# Shaping an antibody Fv against a Pseudomonas lysozyme inhibitor

The target is the G-type lysozyme inhibitor from Pseudomonas. The site combines a helical segment rich in arginine with neighboring strands and loops that offer aromatic, nonpolar and polar groups.

Target sequence: MNKAILYGLALTFSSSLCWAADKVTTVPVSFAKGTNSTKVNGSFNGYDSVQYTLSARSGQHMTVRITGSRNANFNVFAPGDKPGQSAALGSGGVDADWSGALPTSGKYTVQVFQMRASARRSEAVPYAITFSID

Starting Fv: VH: QVQLVQSGAEVKKPGASVKVSCKASGYIFTDSEINWMRQAPGQGLEWMGWINPHNGKTTYADKFQGRVTFTLDTSISTAYMELSRLRSDDTAVYYCARFPLFRDIPDSSVIWGQGTLVTVSS VL: DVVMTQSPLSLPVTLGQPASISCRSSQSVVNSKGITLLHWYLQKPGQSPQLLIYEVSNRASGVPDRFSGSGSGTDFTLKISRVEAEDVGVYYCMQDLQDPLTFGQGTKLEIK

Predicted structure:
Amino acid sequence: MNKAILYGLALTFSSSLCWAADKVTTVPVSFAKGTNSTKVNGSFNGYDSVQYTLSARSGQHMTVRITGSRNANFNVFAPGDKPGQSAALGSGGVDADWSGALPTSGKYTVQVFQMRASARRSEAVPYAITFSID
Amino acid sequence: QVQLVQSGAEVKKPGASVKVSCKASGYIFTDSEINWMRQAPGQGLEWMGWINPHNGKTTYADKFQGRVTFTLDTSISTAYMELSRLRSDDTAVYYCARFPLFRDIPDSSVIWGQGTLVTVSS
Amino acid sequence: DVVMTQSPLSLPVTLGQPASISCRSSQSVVNSKGITLLHWYLQKPGQSPQLLIYEVSNRASGVPDRFSGSGSGTDFTLKISRVEAEDVGVYYCMQDLQDPLTFGQGTKLEIK
Repeated sequence: MNKAILYGLALTFSSSLCWAADKVTTVPVSFAKGTNSTKVNGSFNGYDSVQYTLSARSGQHMTVRITGSRNANFNVFAPGDKPGQSAALGSGGVDADWSGALPTSGKYTVQVFQMRASARRSEAVPYAITFSID
Repeated sequence: QVQLVQSGAEVKKPGASVKVSCKASGYIFTDSEINWMRQAPGQGLEWMGWINPHNGKTTYADKFQGRVTFTLDTSISTAYMELSRLRSDDTAVYYCARFPLFRDIPDSSVIWGQGTLVTVSS
Repeated sequence: DVVMTQSPLSLPVTLGQPASISCRSSQSVVNSKGITLLHWYLQKPGQSPQLLIYEVSNRASGVPDRFSGSGSGTDFTLKISRVEAEDVGVYYCMQDLQDPLTFGQGTKLEIK
């Protein structure tokens, strides 16, 4: 959003609704020495989301599995791609694991979110997500 | 620009099935849910259900449970609604609608397809 | 199911005059964060529905200032300050707090 546009909107309306902007939490992921898998617990509400960042090399294979709230979904983005602006490399949700070869070396982003059907109700989404890189 | 283009009108006999397509363009297909509605002639709007593009899970309105199936072909950005065991009171215009996931981006519009008339008659 | 009840069902209006449409929900449509999930759509003749107002009072992109929404609890109102010929069509309120998503019966606005 253009800085000038944002300031103009904030000056004309001081409702608490202007401060209900969706929260994005970024969590770096690393593997304990000698391991290639890790499980992370998380939660969010409504239209908020959590982005996990993982370093990987071209030719490695990633698996992503999520459990918990049925509303938990995820997108996987290659290095340089952004949620909401780029097509996902892969996606999934509860009972819909994703596995795929990693085409480039760099920082991958796994975004956890819920669809509008439940986000609009401001539902809480507790989950556990497992990352494996072979 | 976001656009949903639906398949053309269909005439069916009672007991048949119909499959309506909904091709999306102008947005990343998996970034939004697809809802299906219908409108019988001279009547109001009725929600049929929705499909989650990330895991293929569906929610159907109770009235249509057991007769309706939603599917996707993400490779061509297309959603499908199939309604089976058609009756004369299934005559309606069927709509798909994109409900955006992200609220704070330029492409946050709710967009409906143009509608598909399905006529069920003997 | 949340029943949405509109009044009036038929609304003939003289060009340039105001119009008002009421919608009542059979139960609260407020989410756990206090946001009211009540929306207004317009279906112009021969067209698909288009969103006018979301979350009671927010105009969708491209919707003229003459459209406004208000309300609280279970009672909601759509107002058009000065009706224009292009405003002809059927207006629906809709709630999307609970499945099934439900629409009001529609209010047909006509120029008399």

All structures and binding changes here are computed, not measured. Binder residues carry H: for the heavy chain or L: for the light chain, and target residues have no prefix. Numbering runs sequentially along each chain. Each candidate is compared with the baseline, the best design up to that point.

## The loops around the target helix

What does H:L101Q do in CDR-H3, where the leucine rests against F113 and M115?

Prediction: The mutation outperforms the starting design in silico and becomes the baseline. Glutamine keeps the M115 contact and hydrogen-bonds to the backbone of Q114 and R116. These bonds may outweigh losses elsewhere, which include the salt bridges from H:E33 and L:D96 to R120.

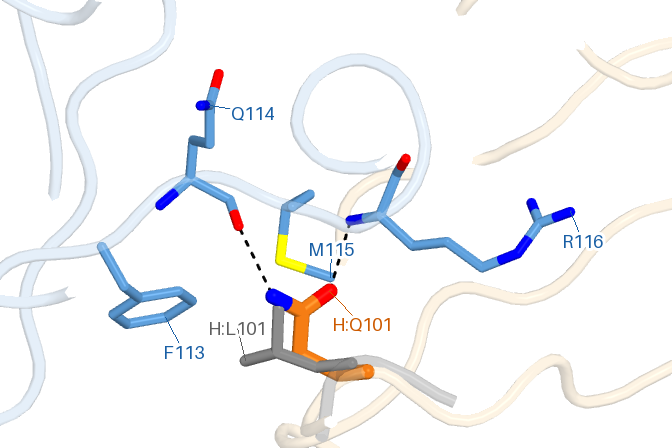
H:L101Q beside F113, Q114, M115 and R116, with the old side chain gray, the new one orange and target residues blue. Each close-up shows one of several predicted models, with close polar atoms joined by dashes; a bond that most other predictions lack is treated as absent in the text.

How does L:D96T/L:L101K fare? The aspartate forms a salt bridge with R116 and meets R120 through packing and a backbone hydrogen bond, while the leucine only grazes R120.

Prediction: It underperforms severely in silico and is dropped. No reliable pose emerges. Removing an acid and adding a base near two arginines is plausibly unfavorable, though neither mutation can be blamed alone.

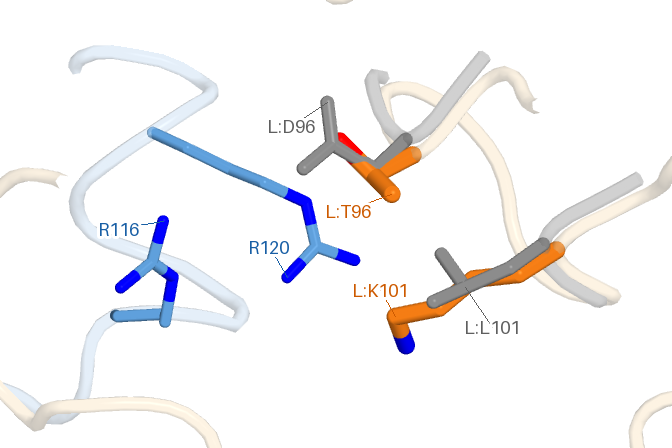
L:D96T/L:L101K with R116 and R120.

What about H:R103L/L:D96K, which replaces an arginine lying against Y47 and reverses the charge paired with R116?

Prediction: The pair is expected to be highly damaging, so the baseline stands. The complex cannot be modelled with confidence. Lysine may repel the target arginines, but losing H:R103 could also matter.

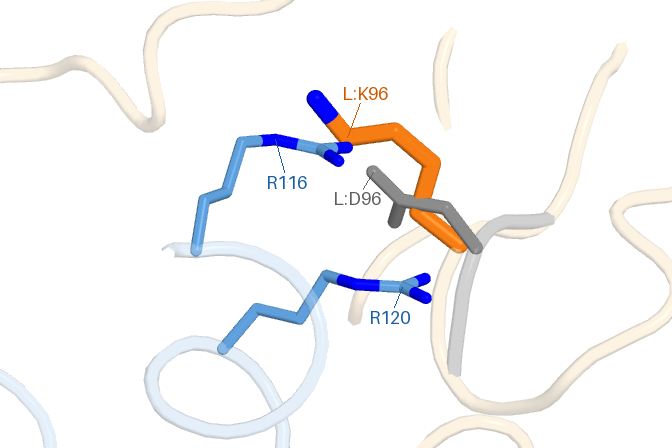
L:D96K laid onto the earlier design's pose, near R116 and R120.

## The heavy chain near F113 and M115

What follows from H:N52T/H:D104S? The asparagine touches M115, and the aspartate has no consistent target partner.

Prediction: This candidate is predicted to be advantageous, and both mutations join the baseline. Threonine still meets M115, while serine just brushes the target's L6. H:H54 trades its N75 and S91 contacts for M115 packing and a hydrogen bond to the G92 backbone, and H:I105 reaches G84. The benefit may come from these neighbors settling differently, with each mutation's share unknown.

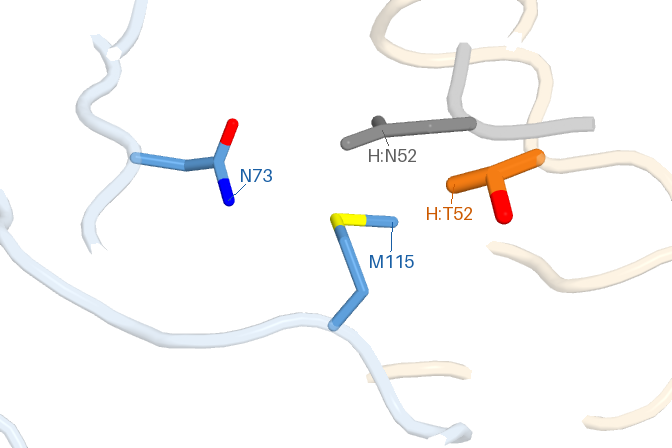
H:N52T with N73 and M115.

Does H:F102W change anything where phenylalanine sits against Q111 and F113?

Prediction: Tryptophan is predicted to be tolerated, with no clear gain, so phenylalanine stays. The larger ring touches the same residues, suggesting that either aromatic group can cover this patch.

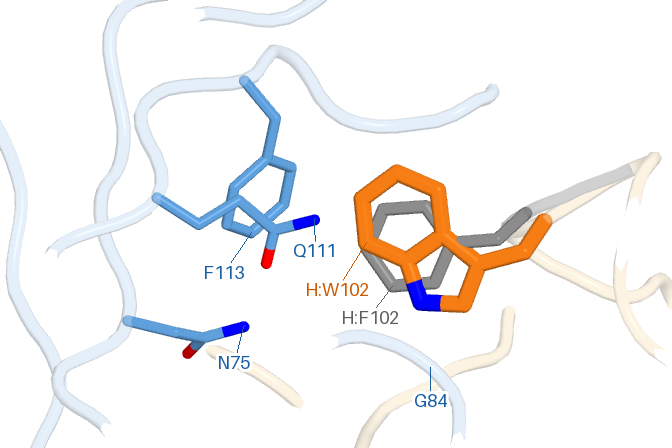
H:F102W among N75, G84, Q111 and F113.

## Light-chain CDR-L3 and CDR-L2

What happens with L:D96Y alone, replacing the aspartate that pairs with R116 and lies against R120?

Prediction: The candidate underperforms by a wide margin in silico and is set aside. Tyrosine contacts both arginines and keeps the backbone hydrogen bond to R120, but the salt bridge disappears, the pose shifts and H:Q101 loses its hold on R116. Together with the threonine and lysine candidates, this suggests that the position needs its negative charge.

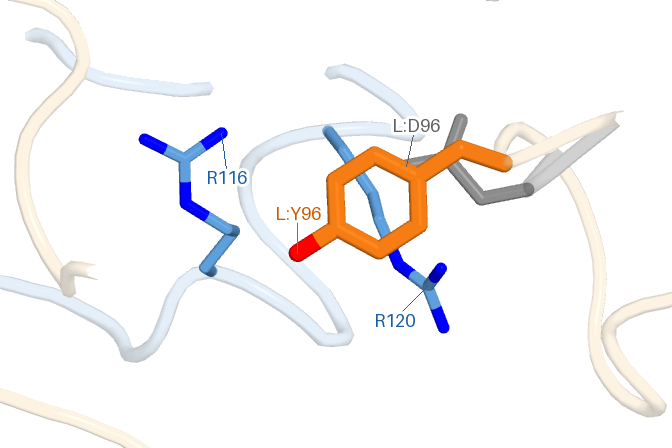
L:D96Y beside R116 and R120.

And L:R59Y, at a CDR-L2 position with no lasting target contact?

Prediction: The mutation is essentially neutral in silico and is not kept. Although the pose moves, tyrosine finds no steady partner either, which probably explains the indifference.

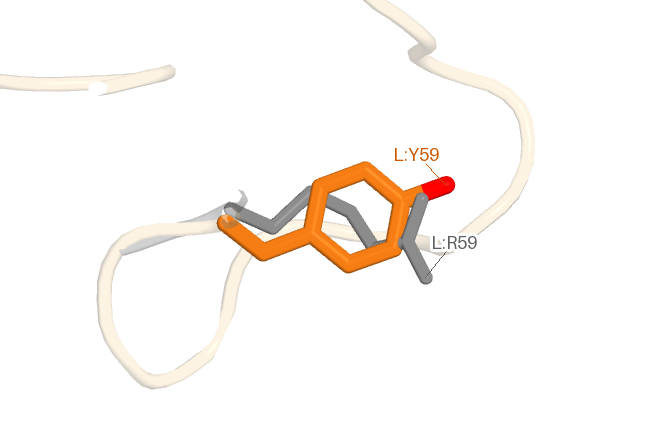
L:R59Y, with the old binder laid onto the new pose and no target residue close enough to draw.

## CDR-H3 and the neighboring light-chain loops

How does H:F102L affect the position whose ring covers Q111 and F113?

Prediction: Leucine is predicted to be damaging, leaving the baseline unchanged. It only skims P83, G84 and Q111, and H:H54 rearranges its hydrogen bonds. A branched aliphatic group apparently cannot stand in for the broad aromatic face.

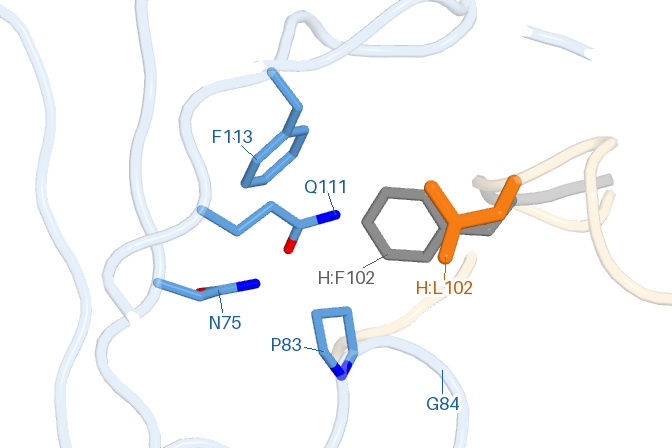
H:F102L with P83, G84, Q111 and F113.

What comes of H:F99M/L:Q98H? The phenylalanine leans on R116, whereas the glutamine scarcely reaches R120.

Prediction: In silico the pair underperforms badly and is discarded. Methionine still touches R116, and histidine has no stable contact. The pose shifts, and L:S32 loses its hydrogen bonds to the R121 and S122 backbone. The ring may help position the helix, but this candidate does not separate the two mutations.

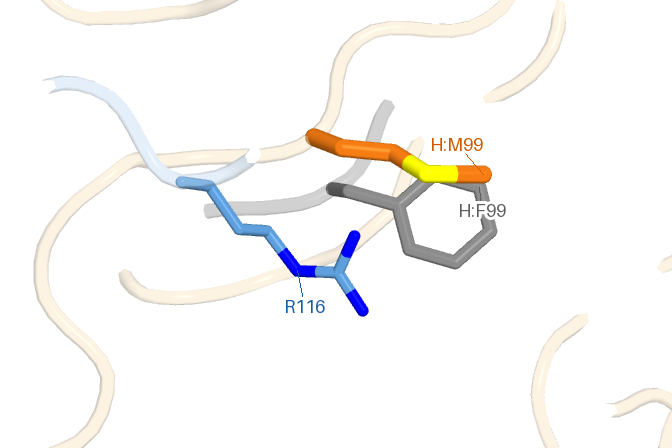
H:F99M next to R116.

What is the effect of L:K33Y in CDR-L1, where lysine contacts S122?

Prediction: It is predicted to be strongly damaging, so lysine remains. Tyrosine keeps the S122 contact and adds packing and a hydrogen bond with N45, while L:S32 lets go of the R121 and S122 backbone. That loss may contribute, though the contacts do not fully explain so large a penalty.

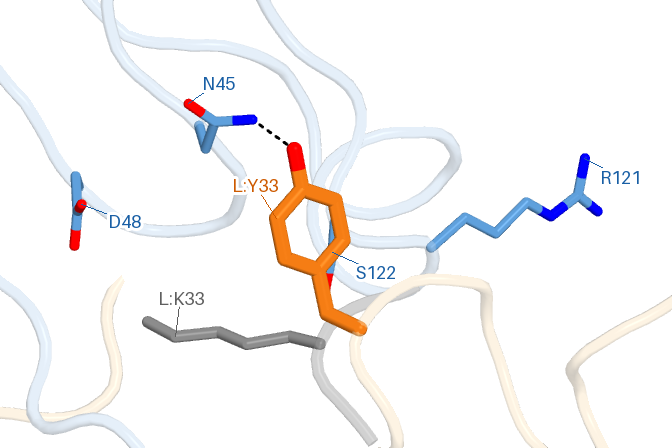
L:K33Y among N45, D48, R121 and S122.

## Heavy-chain loops across the helix and strands

How does H:E33Y/H:F102L compare? The glutamate forms a salt bridge with R116 and a hydrogen bond to the A117 backbone, and the phenylalanine meets Q111 and F113.

Prediction: It greatly underperforms the baseline in silico, yields no trustworthy pose and is not adopted. H:F102L alone costs less, which suggests that replacing the glutamate adds harm, perhaps by depriving R116 of a charged partner.

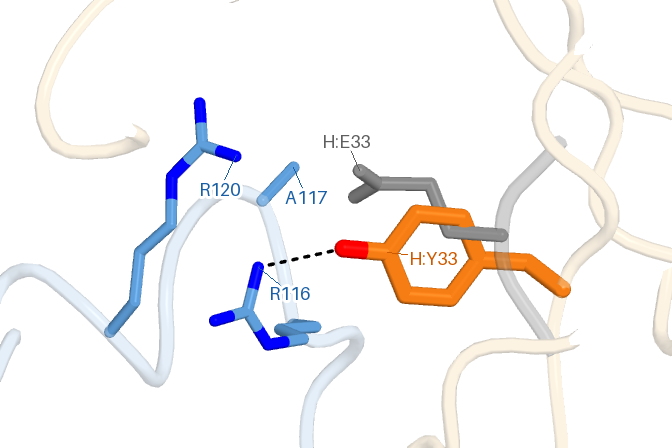
H:E33Y with R116, A117 and R120.

What if H:F99E puts an acid in place of the ring resting on R116?

Prediction: The mutation is computed to be very damaging, and the baseline holds. The new glutamate forms a salt bridge with R116, but H:E33 loses its own, H:Q101 stops packing against that arginine and the pose moves. R116 already has acidic partners, so another may simply compete. As the methionine candidate also hints, aromatic packing seems to suit this spot.

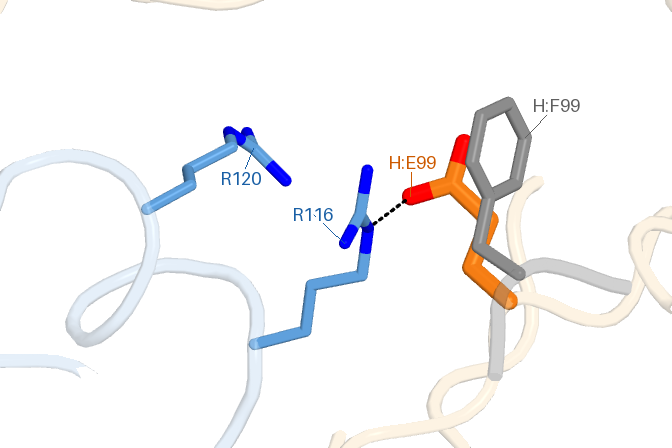
H:F99E near R116 and R120.

Where does H:H54S/L:A60I lead? The histidine touches N73, F113 and M115 and hydrogen-bonds to the G92 backbone, while the alanine has no regular target contact.

Prediction: This candidate underperforms in silico and is left behind. Serine retains only a glancing contact with M115, and isoleucine engages nothing consistently. Loss of the histidine ring is the likelier cause, although it is not tested alone.

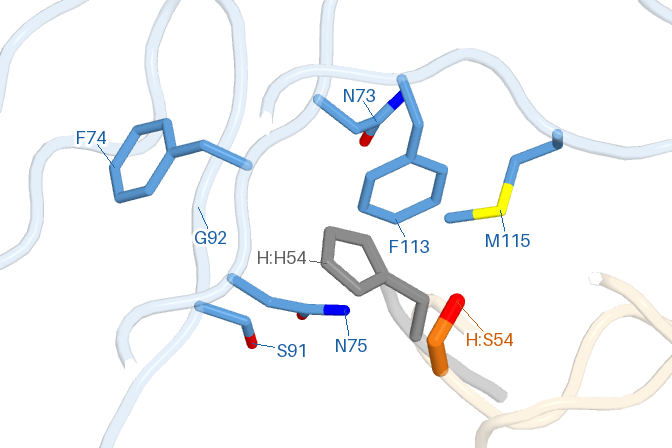
H:H54S among N73, G92, F113 and M115.

What does H:F102T do, placing a small polar residue where the ring meets Q111 and F113?

Prediction: Threonine is predicted to be damaging and is not retained. It loses both contacts and merely brushes D22, while H:Q101 gives up packing with R116 and H:I105 with G84. As with leucine, the missing aromatic surface is the probable reason.

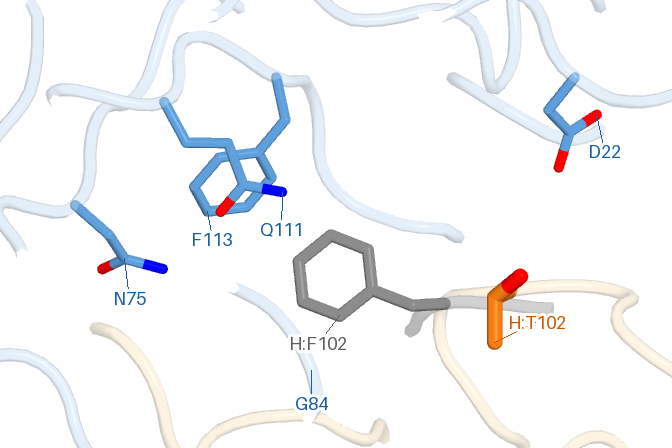
H:F102T with D22, G84, Q111 and F113.

## The whole interface

The best design carries H:N52T/H:L101Q/H:D104S. It far outperforms the starting Fv in silico, and its interface is predicted with confidence.

Final Fv: VH: QVQLVQSGAEVKKPGASVKVSCKASGYIFTDSEINWMRQAPGQGLEWMGWITPHNGKTTYADKFQGRVTFTLDTSISTAYMELSRLRSDDTAVYYCARFPQFRSIPDSSVIWGQGTLVTVSS VL: DVVMTQSPLSLPVTLGQPASISCRSSQSVVNSKGITLLHWYLQKPGQSPQLLIYEVSNRASGVPDRFSGSGSGTDFTLKISRVEAEDVGVYYCMQDLQDPLTFGQGTKLEIK

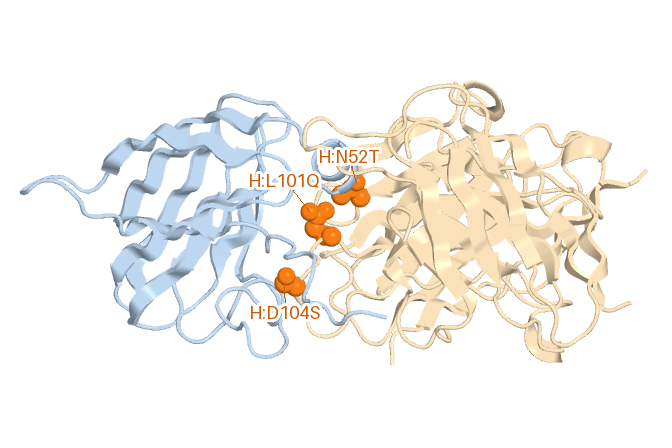
The final complex, with the target pale blue, the binder pale orange and side chains that differ from the start as orange spheres.

The predictions favor a binder that meets the helix arginines with well-placed acids: H:E33 and L:D96 at R116, and L:D99, which is never varied, at R120. They also favor phenylalanine at H:99 against R116, and a glutamine at H:101 that bonds to the target backbone while packing against F113 and M115.

Over the strands, the preference is for an aromatic ring at H:102, either phenylalanine or tryptophan, and probably histidine at H:54. H:T52 and H:S104 are favored as a pair. Near R121 and S122, the predictions support keeping L:K33 and the hydrogen bonds from L:S32.

They argue against removing the acids around R116, adding another at H:99, or replacing the interface rings with smaller or nonaromatic groups. A new hydrogen bond or salt bridge is no assurance of better predicted binding when existing ones are lost with it.